# Designing a minibinder against a cupin barrel protein

The target is the Cupin 2 conserved barrel domain-containing protein from the Terrabacteria group.

Target sequence: MSQVATTDVTVAAIDEMEPIHGGLARRARATLGVSAWGMQVLTLPPNWEGYPEHNHDETAFDPNQEEVYIPLTGSATLVAGEQRFELVPGTIARVGPQQQRRILPGPDGIRFVALGGRPGAFEAPGWTELGAPPPMPE

Starting binder sequence: GRPSGAMSLSPEAMRKIIQIFRAAKAAVKTHGFDSPEAKAKRAKAKRVLDYYSDSVYAYSQSELLSEEEQHVLRIAIFSSNDIPEQ

The two are predicted to dock like this:
């Protein structure tokens, strides 16, 4: 790999990223050089049943991860306990580390970005949160 | 280098990999997730998963392994998140 010394930008097409697990996942984090969170692009085949129910508690290989799923193409059902949510392009899901989840791709399969990070790692001051009281002047 | 293709490993070799994954989970249960024992077993399991990732995926769908063995492999795949090393 050769890098332009004066530019700290990395761009890669998903299909050029390193495939792992037989192409089921693409190593977006490692390809782009992200150091602040975990990141893969997953491509699940149509109607595939191999995505198991799991979580990211302390027994996982990567424990204590909240995850965000960003669908790019196709669709899936996200199953969490007794609830079901549709994952389609234009929707974004967050799943907490302890939440058991399963993803059931639809008849066209699904491609989605999965981000992972430790809860509480983001330390920048936030904007007013939904439902927060108005800030008070000094 | 990372081997490619599912045919690089026999079912017996894959069962040894499954035992490595099981040992990592058992070490957390026995010693706690912060223990040196659990950390070492998890690190080994992650290196093995990364090195044999194509074979693990292929065997996760193969009737050469039992359904329970296939499930262990699927859990390993999806409990990984490509987190940066510290």

Every structure here is computed, and every gain, loss or tie is an estimate rather than a measurement.

Step 1. Q61F replaces a glutamine in the binder's second helix that only grazes target W48. The variant underperforms the starting design in silico and is dropped. The phenylalanine finds no lasting partner, and the binder shifts, losing the salt bridge from its K46 to target D62. The ring seems to offer nothing in return.

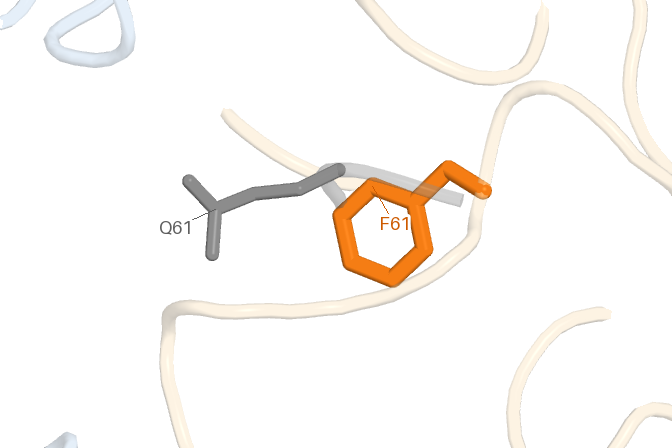
Q61F, with the old side chain (gray) overlaid on the new (orange); target residues, blue in other close-ups, are too distant to appear. Throughout, dashed lines are the polar contacts of just the one model drawn; the text goes by what most predictions agree on, which may be fewer bonds.

Step 2. P84D puts an aspartate in the binder's tail, where proline rests against target R29 and S35. The predicted effect is neutral, so proline stays. The aspartate forms a salt bridge with R29, which may roughly repay the lost packing.

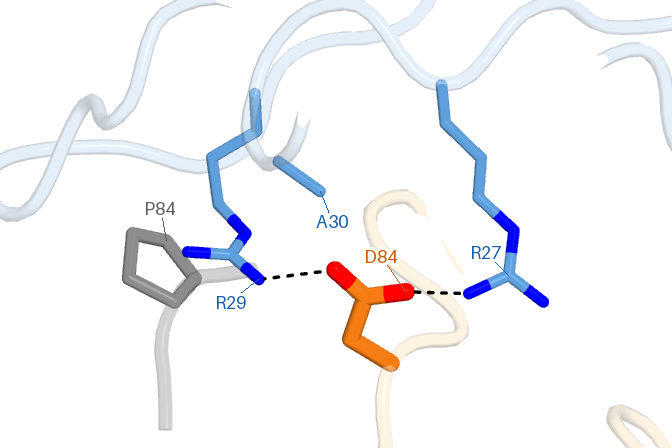
P84D near target R27, R29 and A30, with the old binder overlaid on the new pose.

Step 3. D82H changes a tail aspartate that forms salt bridges with target R27 and R29 and packs against R29 and Q40. The prediction is about level with the start, and the change is not kept. Histidine gives up both bridges but retains the Q40 packing and a backbone hydrogen bond to R29, suggesting that the charge is not essential in this design.

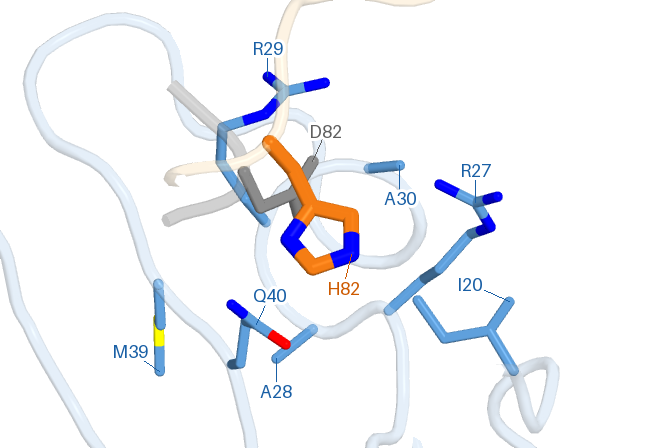
D82H among target R27, R29 and Q40.

Step 4. I83S swaps a tail isoleucine lying against target D62 and Q65 for serine. It comes out ahead in the prediction and becomes the best design so far. Serine still touches D62, and binder K25 gains hydrogen bonds to target T59. A small polar group probably suits these polar neighbors better than a branched hydrocarbon.

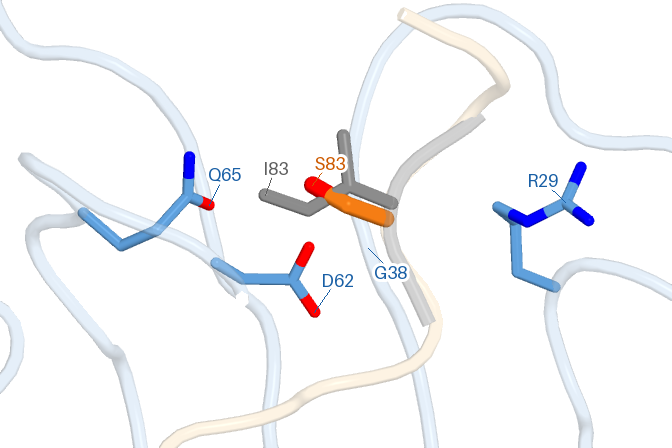
I83S beside target R29, G38, D62 and Q65.

Step 5. F78A removes a ring from the binder's third helix that contacts target L24, W48, Y51, P52 and H54. The change is computed to be favorable and is carried forward with I83S. Alanine still touches Y51, P52 and H54 and keeps the backbone hydrogen bond to H54. A close backbone approach may matter more here than a large contact surface.

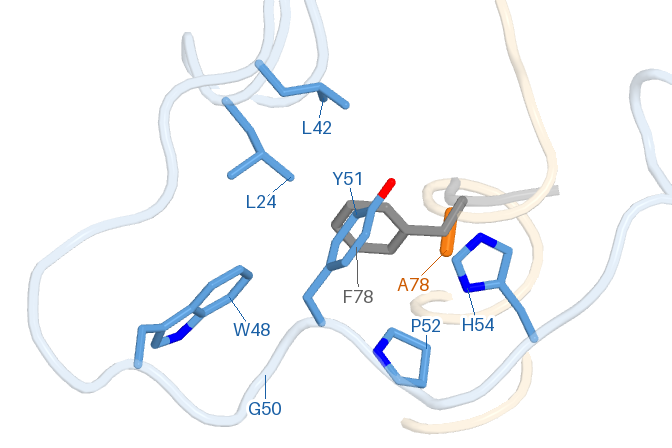
F78A with target L24, W48, Y51, P52 and H54.

Step 6. Y57I replaces a tyrosine in the binder's second helix that lies across target H21, G22, L24 and W48. The predicted effect is strongly negative, and tyrosine stays. Isoleucine reaches only H21, presumably because a short, branched side chain cannot span the patch that a flat ring covers.

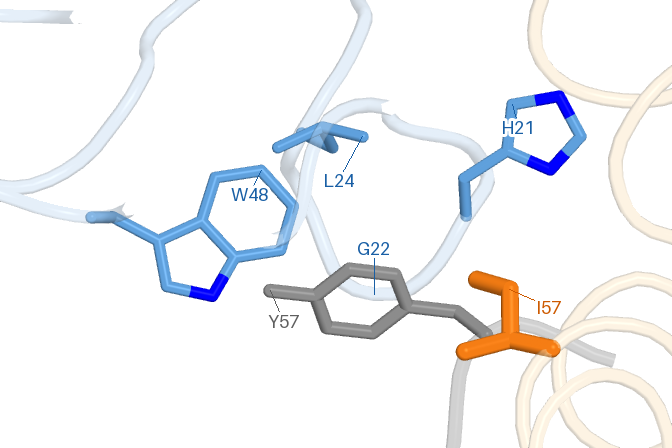
Y57I facing target H21, G22, L24 and W48.

Step 7. A78L enlarges the binder alanine that sits against target Y51, P52 and H54. It underperforms the best design so far in silico and is set aside. Leucine touches W48, Y51 and P52 on the target but loses both the packing and the hydrogen bond with H54. As with phenylalanine, the extra bulk may keep the helix from settling well.

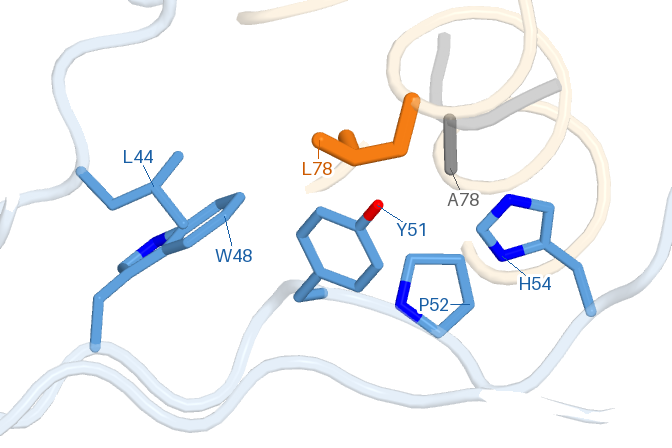
A78L beside target W48, Y51, P52 and H54.

Step 8. K25E and R42S alter the binder's first and second helices. The lysine hydrogen-bonds to the backbone of target T59, and the arginine touches target P63. In silico, the pair outperforms the best design so far, and both changes are kept. Each new residue packs against target A60 and hydrogen-bonds to its backbone, while E25 also bonds to T59. Shorter polar side chains may let this target loop nestle closer, though neither change can be credited alone.

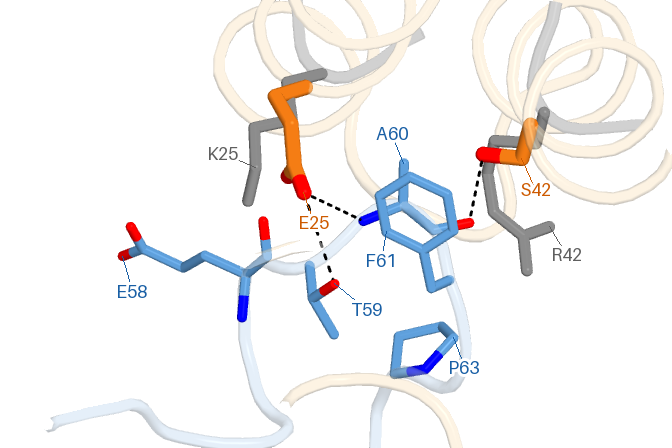
K25E and R42S around target T59, A60, F61 and P63.

Step 9. F21V and V28Q both fall in the binder's first helix, where F21 meets target F61 and V28 meets target E58, T59 and A60. Together they come out behind in the prediction and are discarded. V21 still touches F61, while Q28 contacts T59 and bonds to the A60 backbone. Binder E25 and S42 lose their own bonds to that backbone, which may account for the cost.

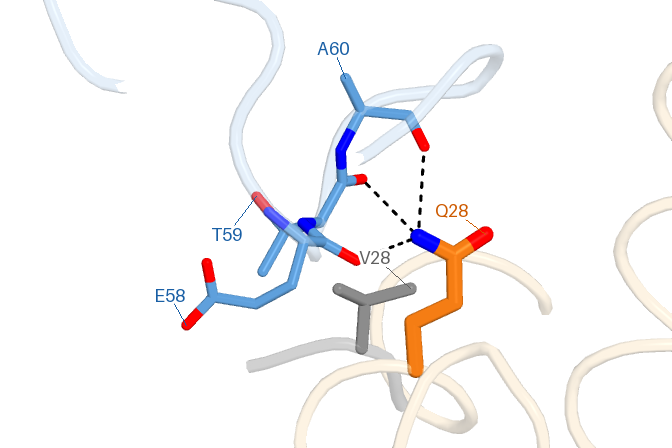
V28Q next to target E58, T59 and A60.

Step 10. S42Y and R74M replace the binder serine bonded to target A60 and a third-helix arginine resting on target G50 and P52. The combination is computed to be unfavorable, so neither is kept. Y42 packs against target A60 and F61 and bonds to the T59 backbone, while M74 touches Y51 and P52. Binder E25 and V28 lose hold of A60, perhaps crowded out by tyrosine, although methionine could also contribute.

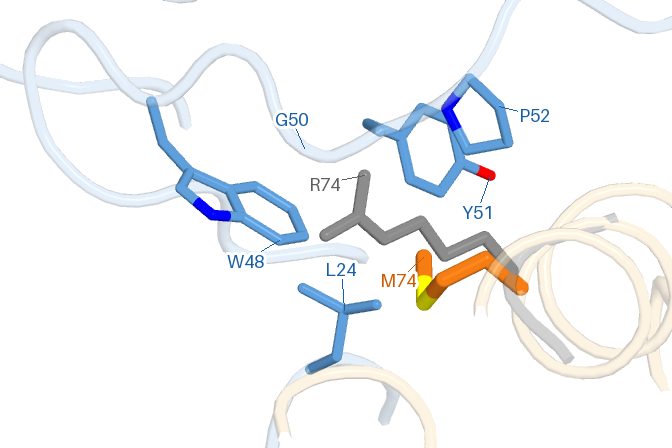
R74M near target G50, Y51 and P52.

Step 11. F21H puts a more polar ring where the binder's phenylalanine meets target F61. The predicted effect is negative, and phenylalanine remains. Histidine hardly reaches F61, and several nearby contacts with target A60 disappear. This isolated change suggests that F61 needs a substantial nonpolar partner here.

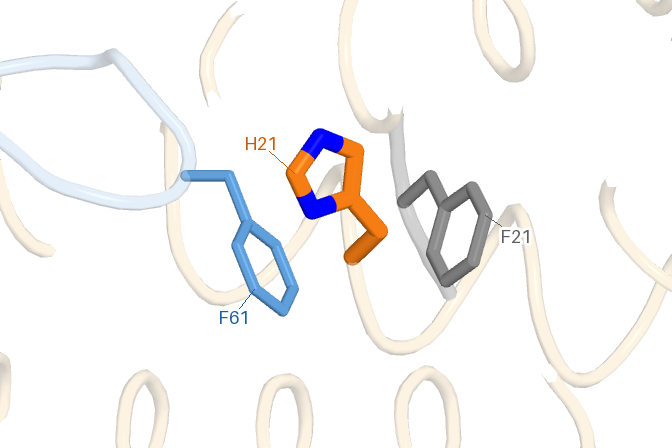
F21H opposite target F61.

Step 12. Y57P substitutes proline for the binder tyrosine covering target H21, G22, L24 and W48. The variant falls far behind in the prediction and is dropped. Like isoleucine, proline touches only H21. It can also strain a helix, but the lost aromatic coverage is the likelier common cause.

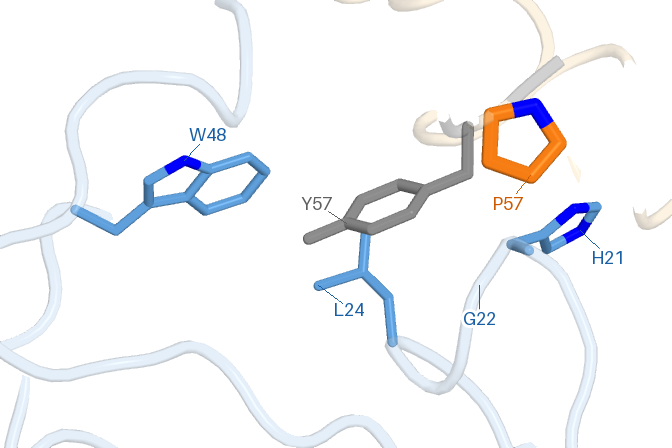
Y57P with target H21, G22, L24 and W48.

Step 13. A78S and D82H change the binder alanine beside target Y51, P52 and H54 and the aspartate paired with target R27 and R29. This variant underperforms in silico and is not retained. Serine preserves alanine's contacts and adds a backbone bond to target H56. Histidine contacts target I20 and Q40 but forfeits both salt bridges. That loss may matter, yet D82H alone is neutral in step 3, so the cause remains open.

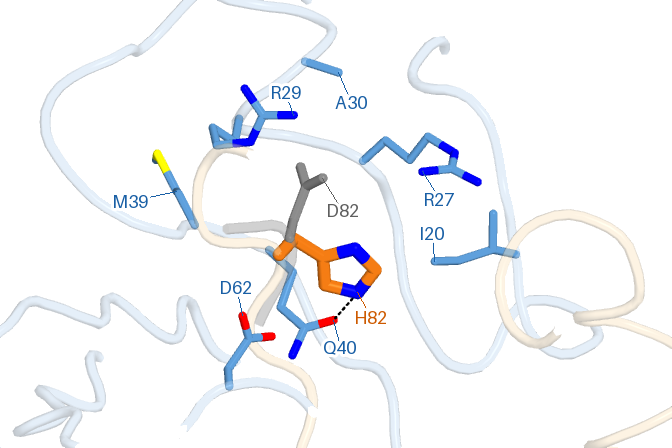
D82H among target I20, R27, R29, Q40 and D62.

Step 14. A24I and A78L enlarge two binder alanines, one just brushing target A60 and the other touching target Y51, P52 and H54. The result is computed to be strongly unfavorable, and both alanines stay. I24 reaches target F61, but binder E25 and V28 lose their A60 contacts. L78 keeps the backbone bond to H54 without packing against it. Leucine already carries a penalty in step 7, and crowding at position 24 may add to it.

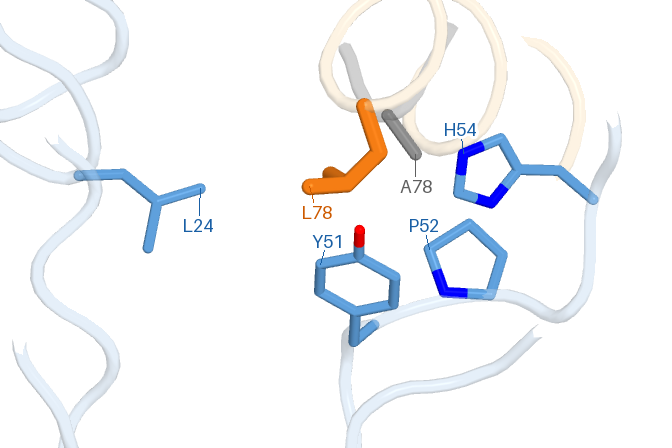
A78L near target L24, Y51, P52 and H54.

Step 15. F21V and R74F change the binder ring touching target F61 and the arginine on target G50 and P52. The pair comes out far behind in the prediction and is rejected. V21 still meets F61, and F74 spreads over target L24, W48, G50, Y51 and P52. Meanwhile, binder Y57 and Q61 lose contact with W48. The new ring may compete with them, though its effect cannot be separated from that of F21V.

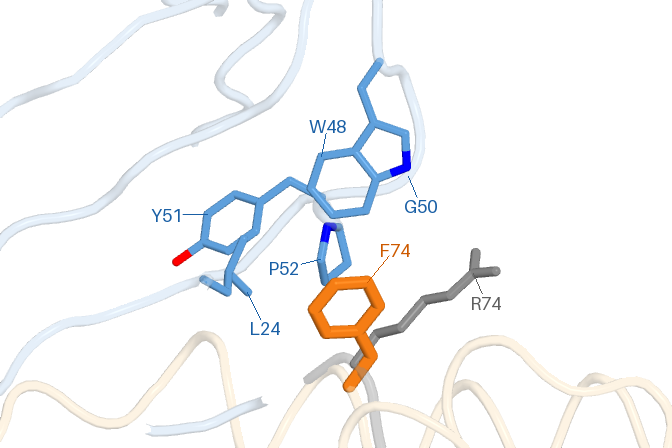
R74F against target L24, W48, G50, Y51 and P52.

Step 16. S80Q lengthens a binder tail serine whose backbone hydrogen-bonds to target Q40. The predicted effect is negative, so serine stays. Glutamine keeps that bond, adds another to Q40 and touches target H21. However, binder S79 loses its backbone pairing with target D62, suggesting that the longer side chain pulls the neighboring chain out of place.

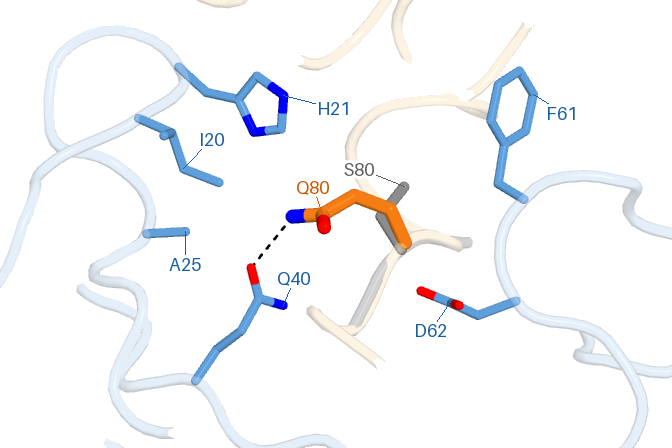
S80Q beside target H21, Q40, F61 and D62.

Step 17. A24F and K46M replace the binder alanine skimming target A60 and a second-helix lysine that packs against target F61, bonds to its backbone and forms a salt bridge with D62. The variant underperforms the best design so far in silico and is discarded. F24 contacts A60 and F61, but M46 scarcely touches F61 or D62. Losing lysine's polar interactions could explain this, as could the loss of A60 contacts by binder E25 and V28.

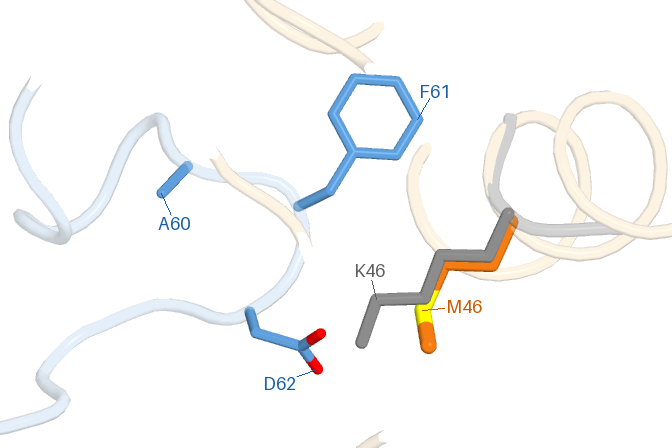
K46M near target A60, F61 and D62.

The best design overall comes from step 8 and carries K25E, R42S, F78A and I83S. It comes out far ahead of the start in the prediction, and its interface is modelled with confidence.

Final binder sequence: GRPSGAMSLSPEAMRKIIQIFRAAEAAVKTHGFDSPEAKAKSAKAKRVLDYYSDSVYAYSQSELLSEEEQHVLRIAIASSNDSPEQ

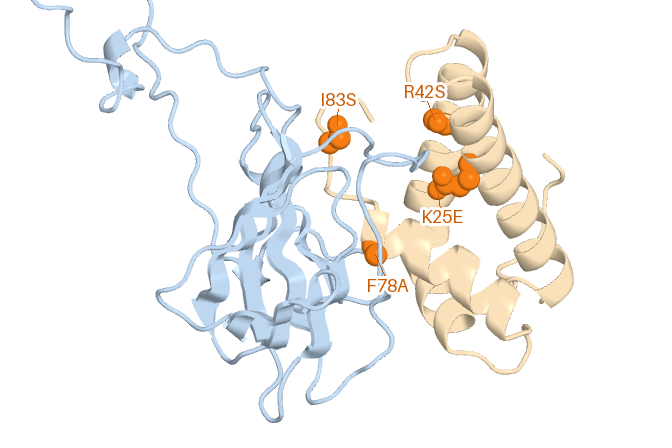
The final complex, with the target pale blue, the binder pale orange and side chains that differ from the start as orange spheres.

The predictions favor a binder that cradles the target's loop from E58 to D62. Binder F21, A45, L49 and A76 give target F61 nonpolar surroundings, while K46 supplies a positive charge for D62. The polar binder pair E25 and S42 hydrogen-bonds to the loop. Variants with larger residues at binder positions 24, 28 or 42 all fall behind, although each also carries a second change.

Over target H21, G22, L24 and W48, the predictions favor a broad aromatic side chain at binder position 57. Position 78 does best with alanine, its backbone bonded to target H54. In the binder's tail, small serines suit positions 80 and 83, and D82 pairs with target R27 and R29, though its charge is not clearly required.

The changes to avoid, on this computed evidence, are removing the ring of binder Y57, making position 21 more polar, and adding bulk at 78 or 80. A larger side chain often gains contacts of its own while its neighbors lose theirs, and this target appears to favor residues that leave the backbone hydrogen bonds intact.